User: The target is the bacterial flagellar protein FlbD, possibly just one domain of it, and the binder is an antibody Fv.

Target: MINVTRLNGEPFVLNALYIEKVQALPDTTISLANGKTYFVQESVETVIQLSTDYYRNVGLIDLHAKVVDENDETN

Starting Fv: VH: EVQLVESGAEVKKPGSSVKVSCKASGYTYATLNIHWVRQAPGQGLEWMGGINVDQGETYYAQKFQGRVTITADESTSTAYMELSSLRSEDTAVYYCAREGPETHTYLDVWGQGTTVTVSS VL: QSALTQPASVSGSLGQSVTISCTGTSSDSKYYGYFSWYQQHPGKAPNLMIYEDKRASGVSNRFSGSKSGNTASLTISGLQAEDEADYYCSSRLGNLRYVFGGGTKLTVL

What site does the antibody face?

Expert: The modelled site combines target strand residues, including R6 and G35 to F39, with loop residues such as L7, N8 and L25 to D27. Numbering is sequential along each chain, with no antibody scheme. Every structure here, and every gain, loss or lack of change, is a computational estimate rather than a measurement. Each trial is compared with the current lead, initially the starting Fv.

User: What happens with heavy-chain N to L at position 33 plus light-chain L to I at position 96?

Expert: The pair ranks about the same and is not kept. Heavy-chain L33 packs against target F39, which the asparagine only grazes, but light-chain I96 loses the leucine's F39 contact and backbone hydrogen bond to target D27. A gain and a loss may cancel, although other contacts shift too.

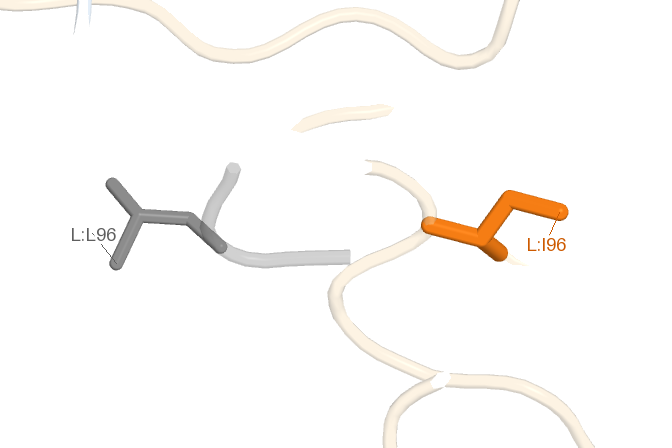
Light-chain L to I at position 96, with the old binder laid onto the new pose: old side chain gray, new orange, and no target residue (blue in other close-ups) near enough to draw. In every panel, a dashed line is a polar contact in that particular model; the text follows the consensus of the predictions, so the two can differ.

User: And light-chain N to H at position 95?

Expert: This mutation is expected to reduce affinity. Light-chain N95, in CDR-L3, hydrogen-bonds through its backbone to target D27. The histidine variant has no reliable pose, so contacts cannot explain the decline.

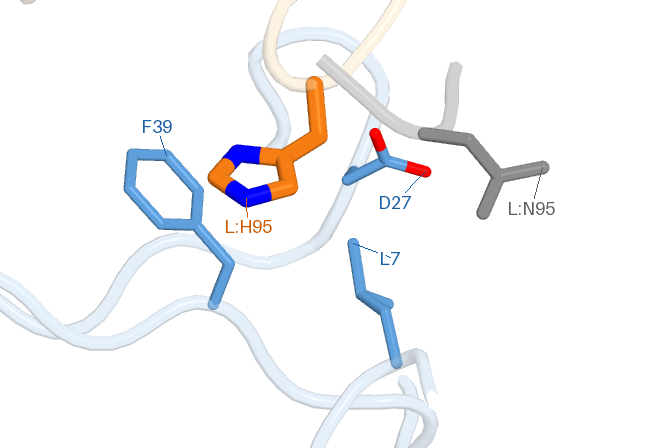
Light-chain N to H at position 95, with target L7, D27 and F39.

User: What about heavy-chain V to D at position 53?

Expert: It is computed to be neutral, so the current lead stays. Neither residue at this CDR-H2 position keeps contact with the target, which may be why the added charge is tolerated.

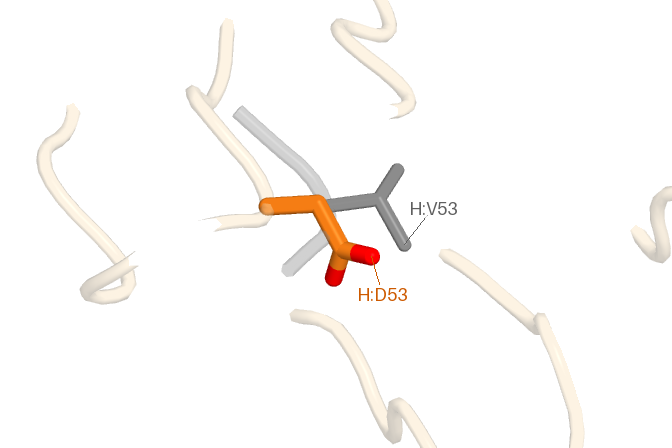
Heavy-chain V to D at position 53, with no target residue near enough to draw.

User: How does heavy-chain E to R at position 57 fare?

Expert: It is predicted to destabilize the complex. Heavy-chain E57, in CDR-H2, lies against target R6 and forms a salt bridge with it. Arginine would bring like charges together, a plausible cause, though the variant's pose is too uncertain to confirm this.

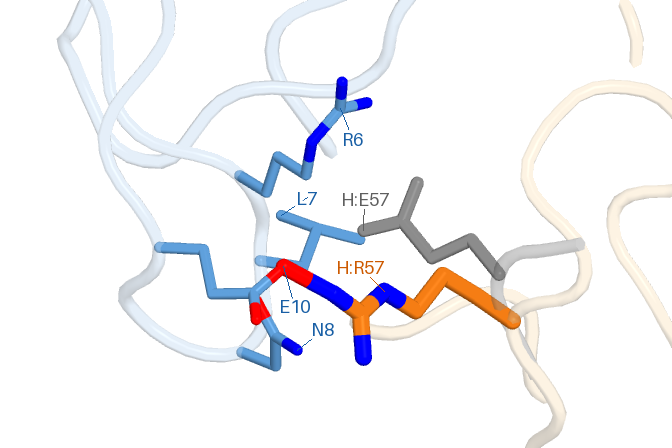
Heavy-chain E to R at position 57, with target R6, L7, N8 and E10.

User: What of heavy-chain T to W at position 105 with light-chain L to W at position 93?

Expert: Together they rank far worse. In the current lead, heavy-chain T105 rests against target L25, while light-chain L93 skims target P26 and D27. Two bulky rings might crowd that loop, but there is no dependable pose, and neither mutation can be blamed alone.

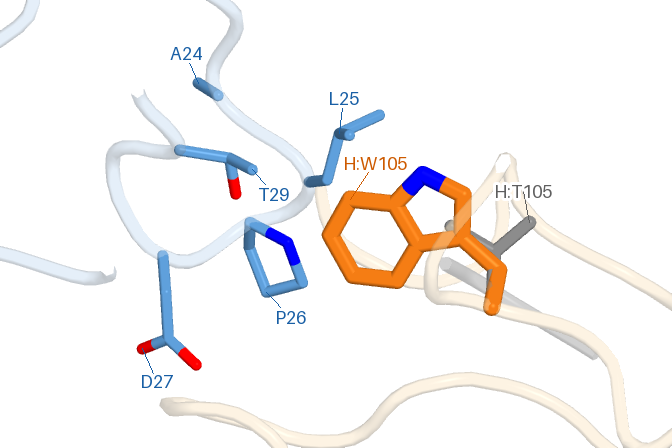
Heavy-chain T to W at position 105, laid onto the earlier design's pose, with target A24 to D27 and T29.

User: And heavy-chain A to I at position 30?

Expert: Affinity is expected to stay about the same, and the mutation is not kept. This CDR-H1 alanine only brushes target G35, and isoleucine finds no lasting contact for its extra hydrophobic surface.

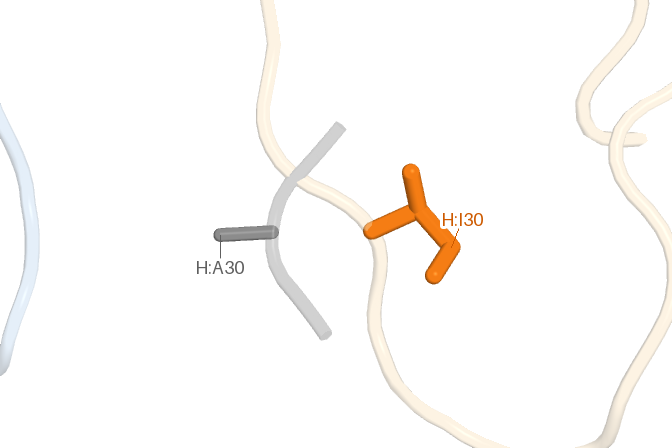
Heavy-chain A to I at position 30, with the old binder laid onto the new pose and no target residue near enough to draw.

User: What does heavy-chain N to I at position 52 do?

Expert: It is expected to enhance affinity greatly, and this variant becomes the current lead. The CDR-H2 asparagine hardly reaches target T37, whereas isoleucine packs against target F39. Replacing an underused polar amide with a hydrocarbon beside an aromatic ring probably explains the gain. Elsewhere, heavy-chain E74 gains a salt bridge to target K36, and light-chain L96 meets target L7.

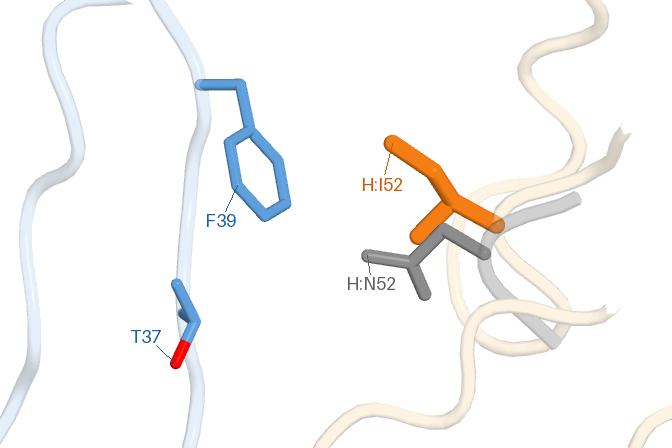
Heavy-chain N to I at position 52, with target T37 and F39.

User: How about heavy-chain Y to R at position 59 and T to R at position 103?

Expert: The combination is computed to be neutral and is not carried forward. Heavy-chain R59 keeps the tyrosine's contact with target L7, hydrogen-bonds to that residue's backbone and reaches target N8. Heavy-chain R103 touches target L25 as threonine does. The additions may be offset by losing heavy-chain E57's packing against target R6 and the heavy-chain E74 salt bridge.

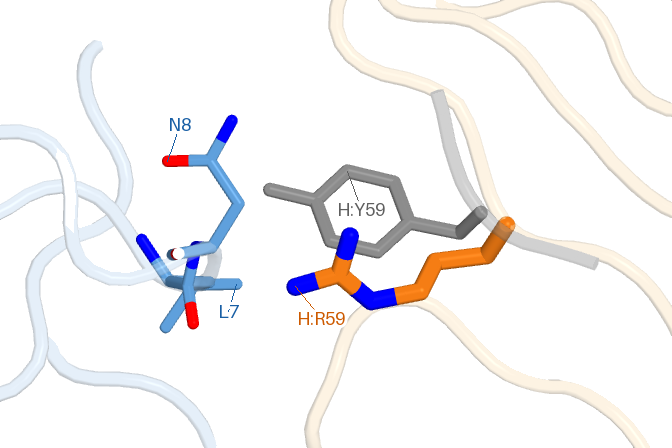
Heavy-chain Y to R at position 59, with target L7 and N8.

User: And light-chain N to F at position 95?

Expert: This trial ranks worse. Phenylalanine preserves the backbone hydrogen bond to target D27 and adds packing against target L7 and Q41, while the heavy-chain E74 salt bridge disappears. These contacts do not clearly explain the result, but with histidine also ranking worse, the position may be poorly suited to rings.

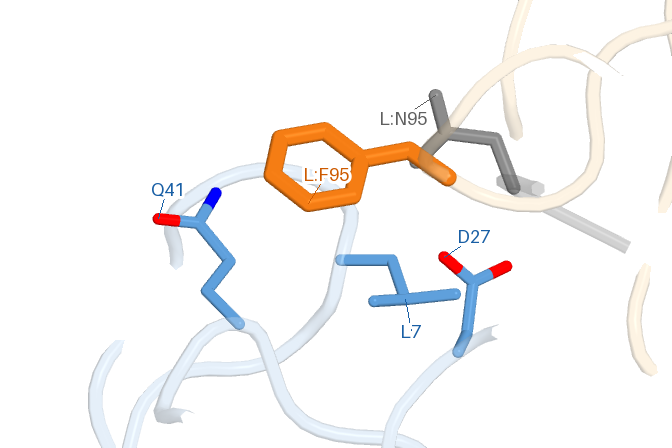
Light-chain N to F at position 95, with target L7, D27 and Q41.

User: What follows from light-chain R to W at position 92 and L to R at position 96?

Expert: The pair is predicted to destabilize the complex severely. Light-chain R92's salt bridge with target D27 gives way to tryptophan packing against target P26 and D27. Light-chain R96 takes over the salt bridge and still touches target F39, but lacks the leucine's contact with target L7 and backbone bond to D27. Heavy-chain contacts with target T37 and L25 are lost too. Moving the charge next to F39 may be costly, though the trial does not separate the mutations.

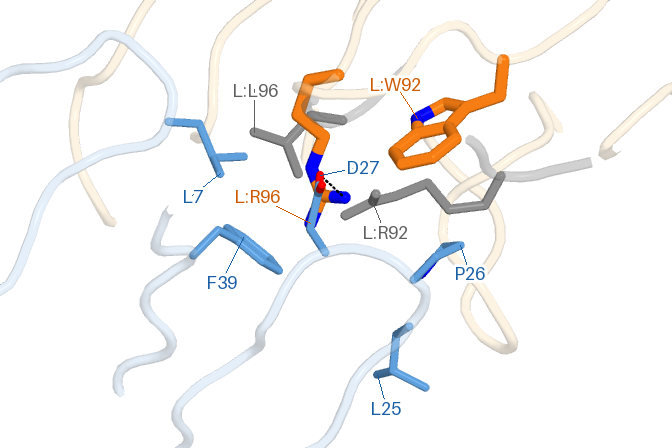
Light-chain R to W at position 92 and L to R at position 96, with target L7, L25, P26, D27 and F39.

User: What about heavy-chain D to L at position 54 and E to D at position 99?

Expert: They are computed to be strongly unfavorable. Heavy-chain L54 lies against target K36 and Y38 but cannot replace the aspartate's salt bridge to K36. Shortening heavy-chain E99 removes a marginal contact with target F39. Heavy-chain T31 and Q55 also lose hydrogen bonds to the target T37 backbone, so the pair seems to disrupt a polar network along this strand.

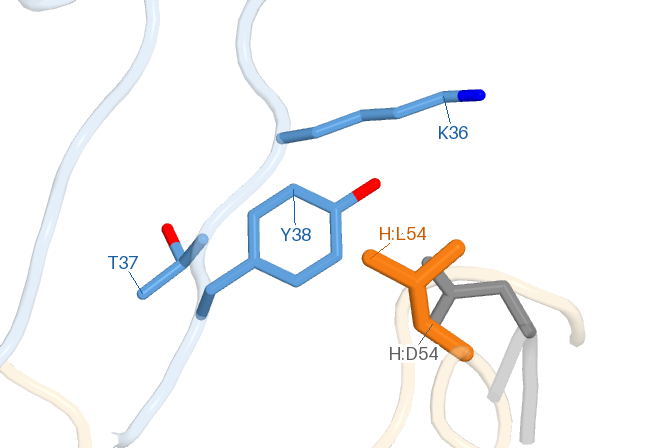
Heavy-chain D to L at position 54, with target K36, T37 and Y38.

User: And heavy-chain T to V at position 31?

Expert: This is expected to reduce affinity sharply. Valine resembles threonine in shape and still sits against target T37, but the hydrogen bond to that residue's backbone is gone, as is the heavy-chain E74 salt bridge. The missing hydroxyl is the likeliest cause, since a methyl group cannot satisfy a polar backbone atom.

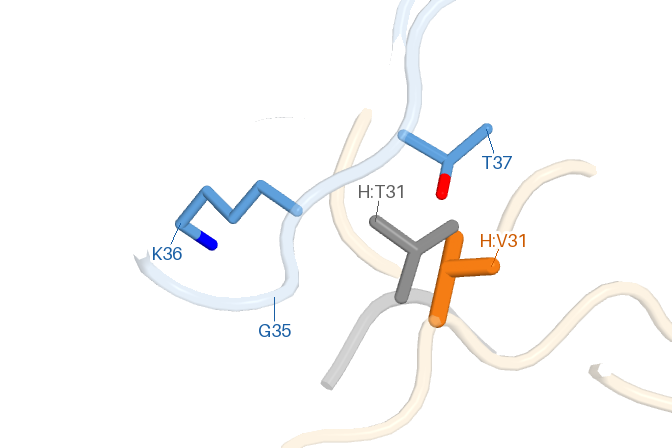
Heavy-chain T to V at position 31, with target G35, K36 and T37.

User: How do heavy-chain T to N at position 31 and I to V at position 52 compare?

Expert: The variant ranks worse than the current lead. Heavy-chain N31 retains both the hydrogen bond and the packing at target T37, but the shorter heavy-chain V52 loses target F39, and the heavy-chain E74 salt bridge goes. Reduced cover of F39 is a reasonable suspect, though the asparagine could contribute.

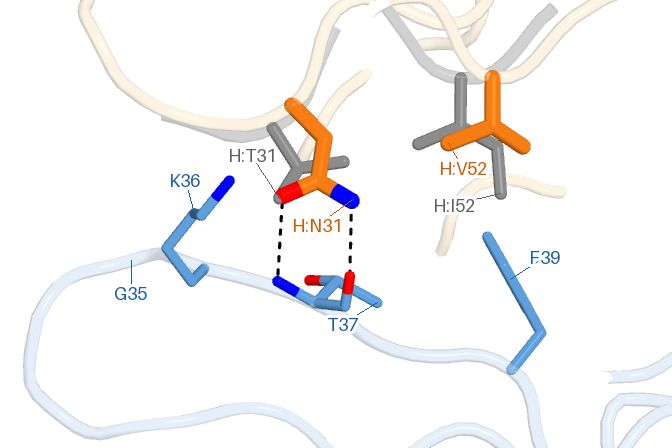
Heavy-chain T to N at position 31 and I to V at position 52, with target G35, K36, T37 and F39.

User: What of heavy-chain H to L at position 104 with light-chain L to N at position 96?

Expert: That pairing is computed to be unfavorable. In CDR-H3, leucine keeps the packing against target T37 and F39 but lacks histidine's hydrogen bond to T37. Light-chain N96 holds on to target D27 and F39 but loses target L7. Either loss could matter, as could placing a polar amide beside the ring.

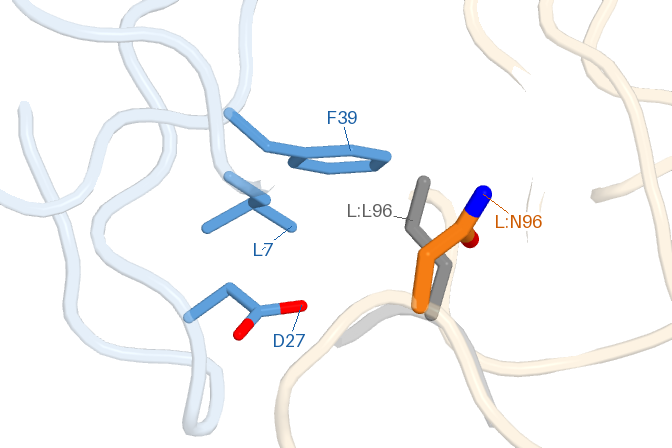
Light-chain L to N at position 96, with target L7, D27 and F39.

User: And heavy-chain I to L at position 52 with light-chain L to M at position 93?

Expert: These are predicted to destabilize the complex. Heavy-chain L52 still meets target F39, and light-chain M93, like the leucine, only skims target P26 and D27. Heavy-chain T103 loses target L25, and the heavy-chain E74 salt bridge is absent. Isoleucine's branching may fit better, but neither mutation is tested alone.

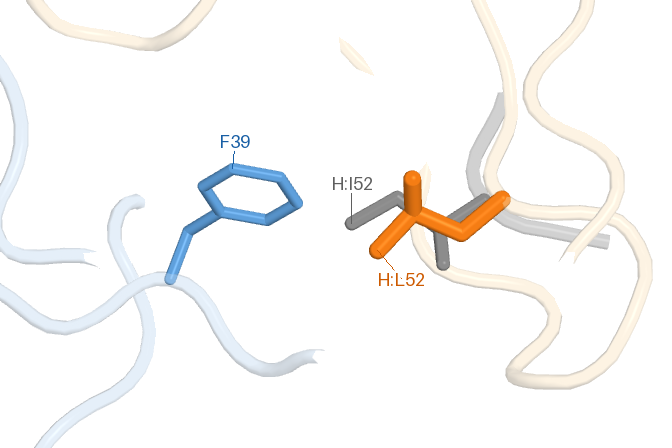
Heavy-chain I to L at position 52, with target F39.

User: What does heavy-chain N to K at position 33 do?

Expert: It ranks far worse. Lysine packs against target F39, which asparagine scarcely reaches, but probably pays for burying a charge in a hydrophobic patch. Heavy-chain T31 also loses its packing against target T37, and heavy-chain E74 its salt bridge.

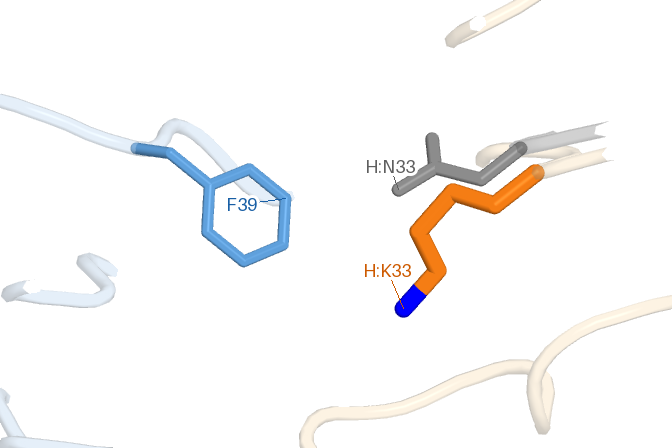
Heavy-chain N to K at position 33, with target F39.

User: How about heavy-chain Y to F at position 59 with light-chain Y to V at position 31?

Expert: The pair is computed to be favorable, and both mutations join the current lead. Heavy-chain F59 keeps the contact with target L7 without tyrosine's hydroxyl. Light-chain V31 lightly touches target P26, whereas its tyrosine predecessor has no stable contact. The gain is not evident from the contacts: heavy-chain E57 stops packing against target R6, and light-chain L96 against target L7. The heavy-chain E74 salt bridge goes too, suggesting it is dispensable.

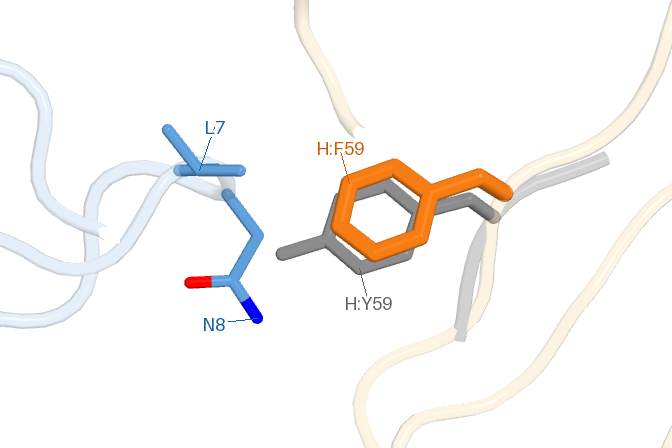
Heavy-chain Y to F at position 59, with target L7 and N8.

User: And heavy-chain A to G at position 30 with N to V at position 33?

Expert: This combination is predicted to stabilize the complex and becomes the current lead. Glycine loosens the packing that heavy-chain A30 by now makes with target G35. Heavy-chain V33 turns a glancing contact with target F39 into real packing, and light-chain L96 regains target L7. Leucine and lysine also reach F39 from here without an overall gain, so a compact, uncharged side chain may fit best, though valine's share cannot be separated from glycine's.

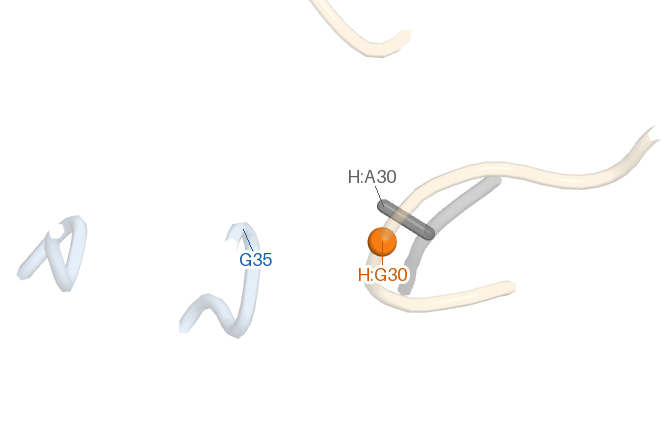
Heavy-chain A to G at position 30, with target G35.

User: Which design ranks best overall, and what does this target want?

Expert: The current lead does, ranking far better than the start. It carries heavy-chain G30, V33, I52 and F59, plus light-chain V31.

Final Fv: VH: EVQLVESGAEVKKPGSSVKVSCKASGYTYGTLVIHWVRQAPGQGLEWMGGIIVDQGETFYAQKFQGRVTITADESTSTAYMELSSLRSEDTAVYYCAREGPETHTYLDVWGQGTTVTVSS VL: QSALTQPASVSGSLGQSVTISCTGTSSDSKVYGYFSWYQQHPGKAPNLMIYEDKRASGVSNRFSGSKSGNTASLTISGLQAEDEADYYCSSRLGNLRYVFGGGTKLTVL

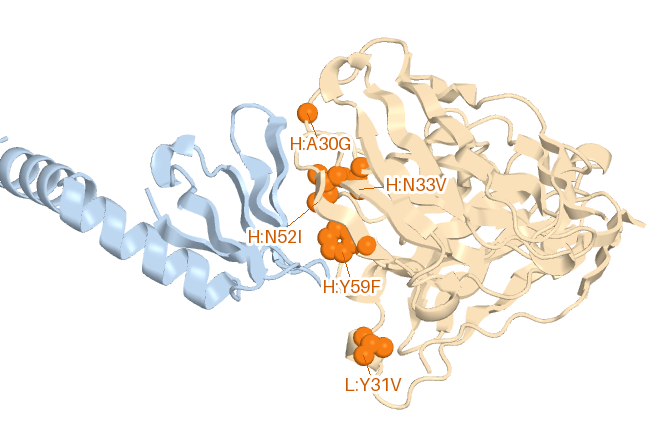
The whole final complex, with the target pale blue, the binder pale orange and side chains that differ from the start as orange spheres.

The predictions favor hydrophobic cover for target F39. In the confidently modelled final interface, it is surrounded by heavy-chain V33, I52 and H104 and light-chain L96, with I52 the only gain isolated by a single mutation. Heavy-chain F59 and light-chain L96 cover target L7, while heavy-chain T103 and T105 and light-chain Y34 meet target L25.

Around that packing, they favor matched polar partners: a hydrogen-bonding side chain at heavy-chain position 31 and heavy-chain Q55 for the target T37 backbone, acidic heavy-chain D54 for target K36, and basic light-chain R92 for target D27. Heavy-chain E57 ends up bonding to the backbone of target L7 and N8.

They disfavor positive charge at heavy-chain positions 33 and 57, losing the hydrogen bond at heavy-chain position 31, and rings at light-chain position 95. Paired mutations argue, less directly, against replacing heavy-chain I52 even with similar residues, putting tryptophans beside the target's L25 to D27 loop, and trading matched polar contacts for hydrophobic bulk.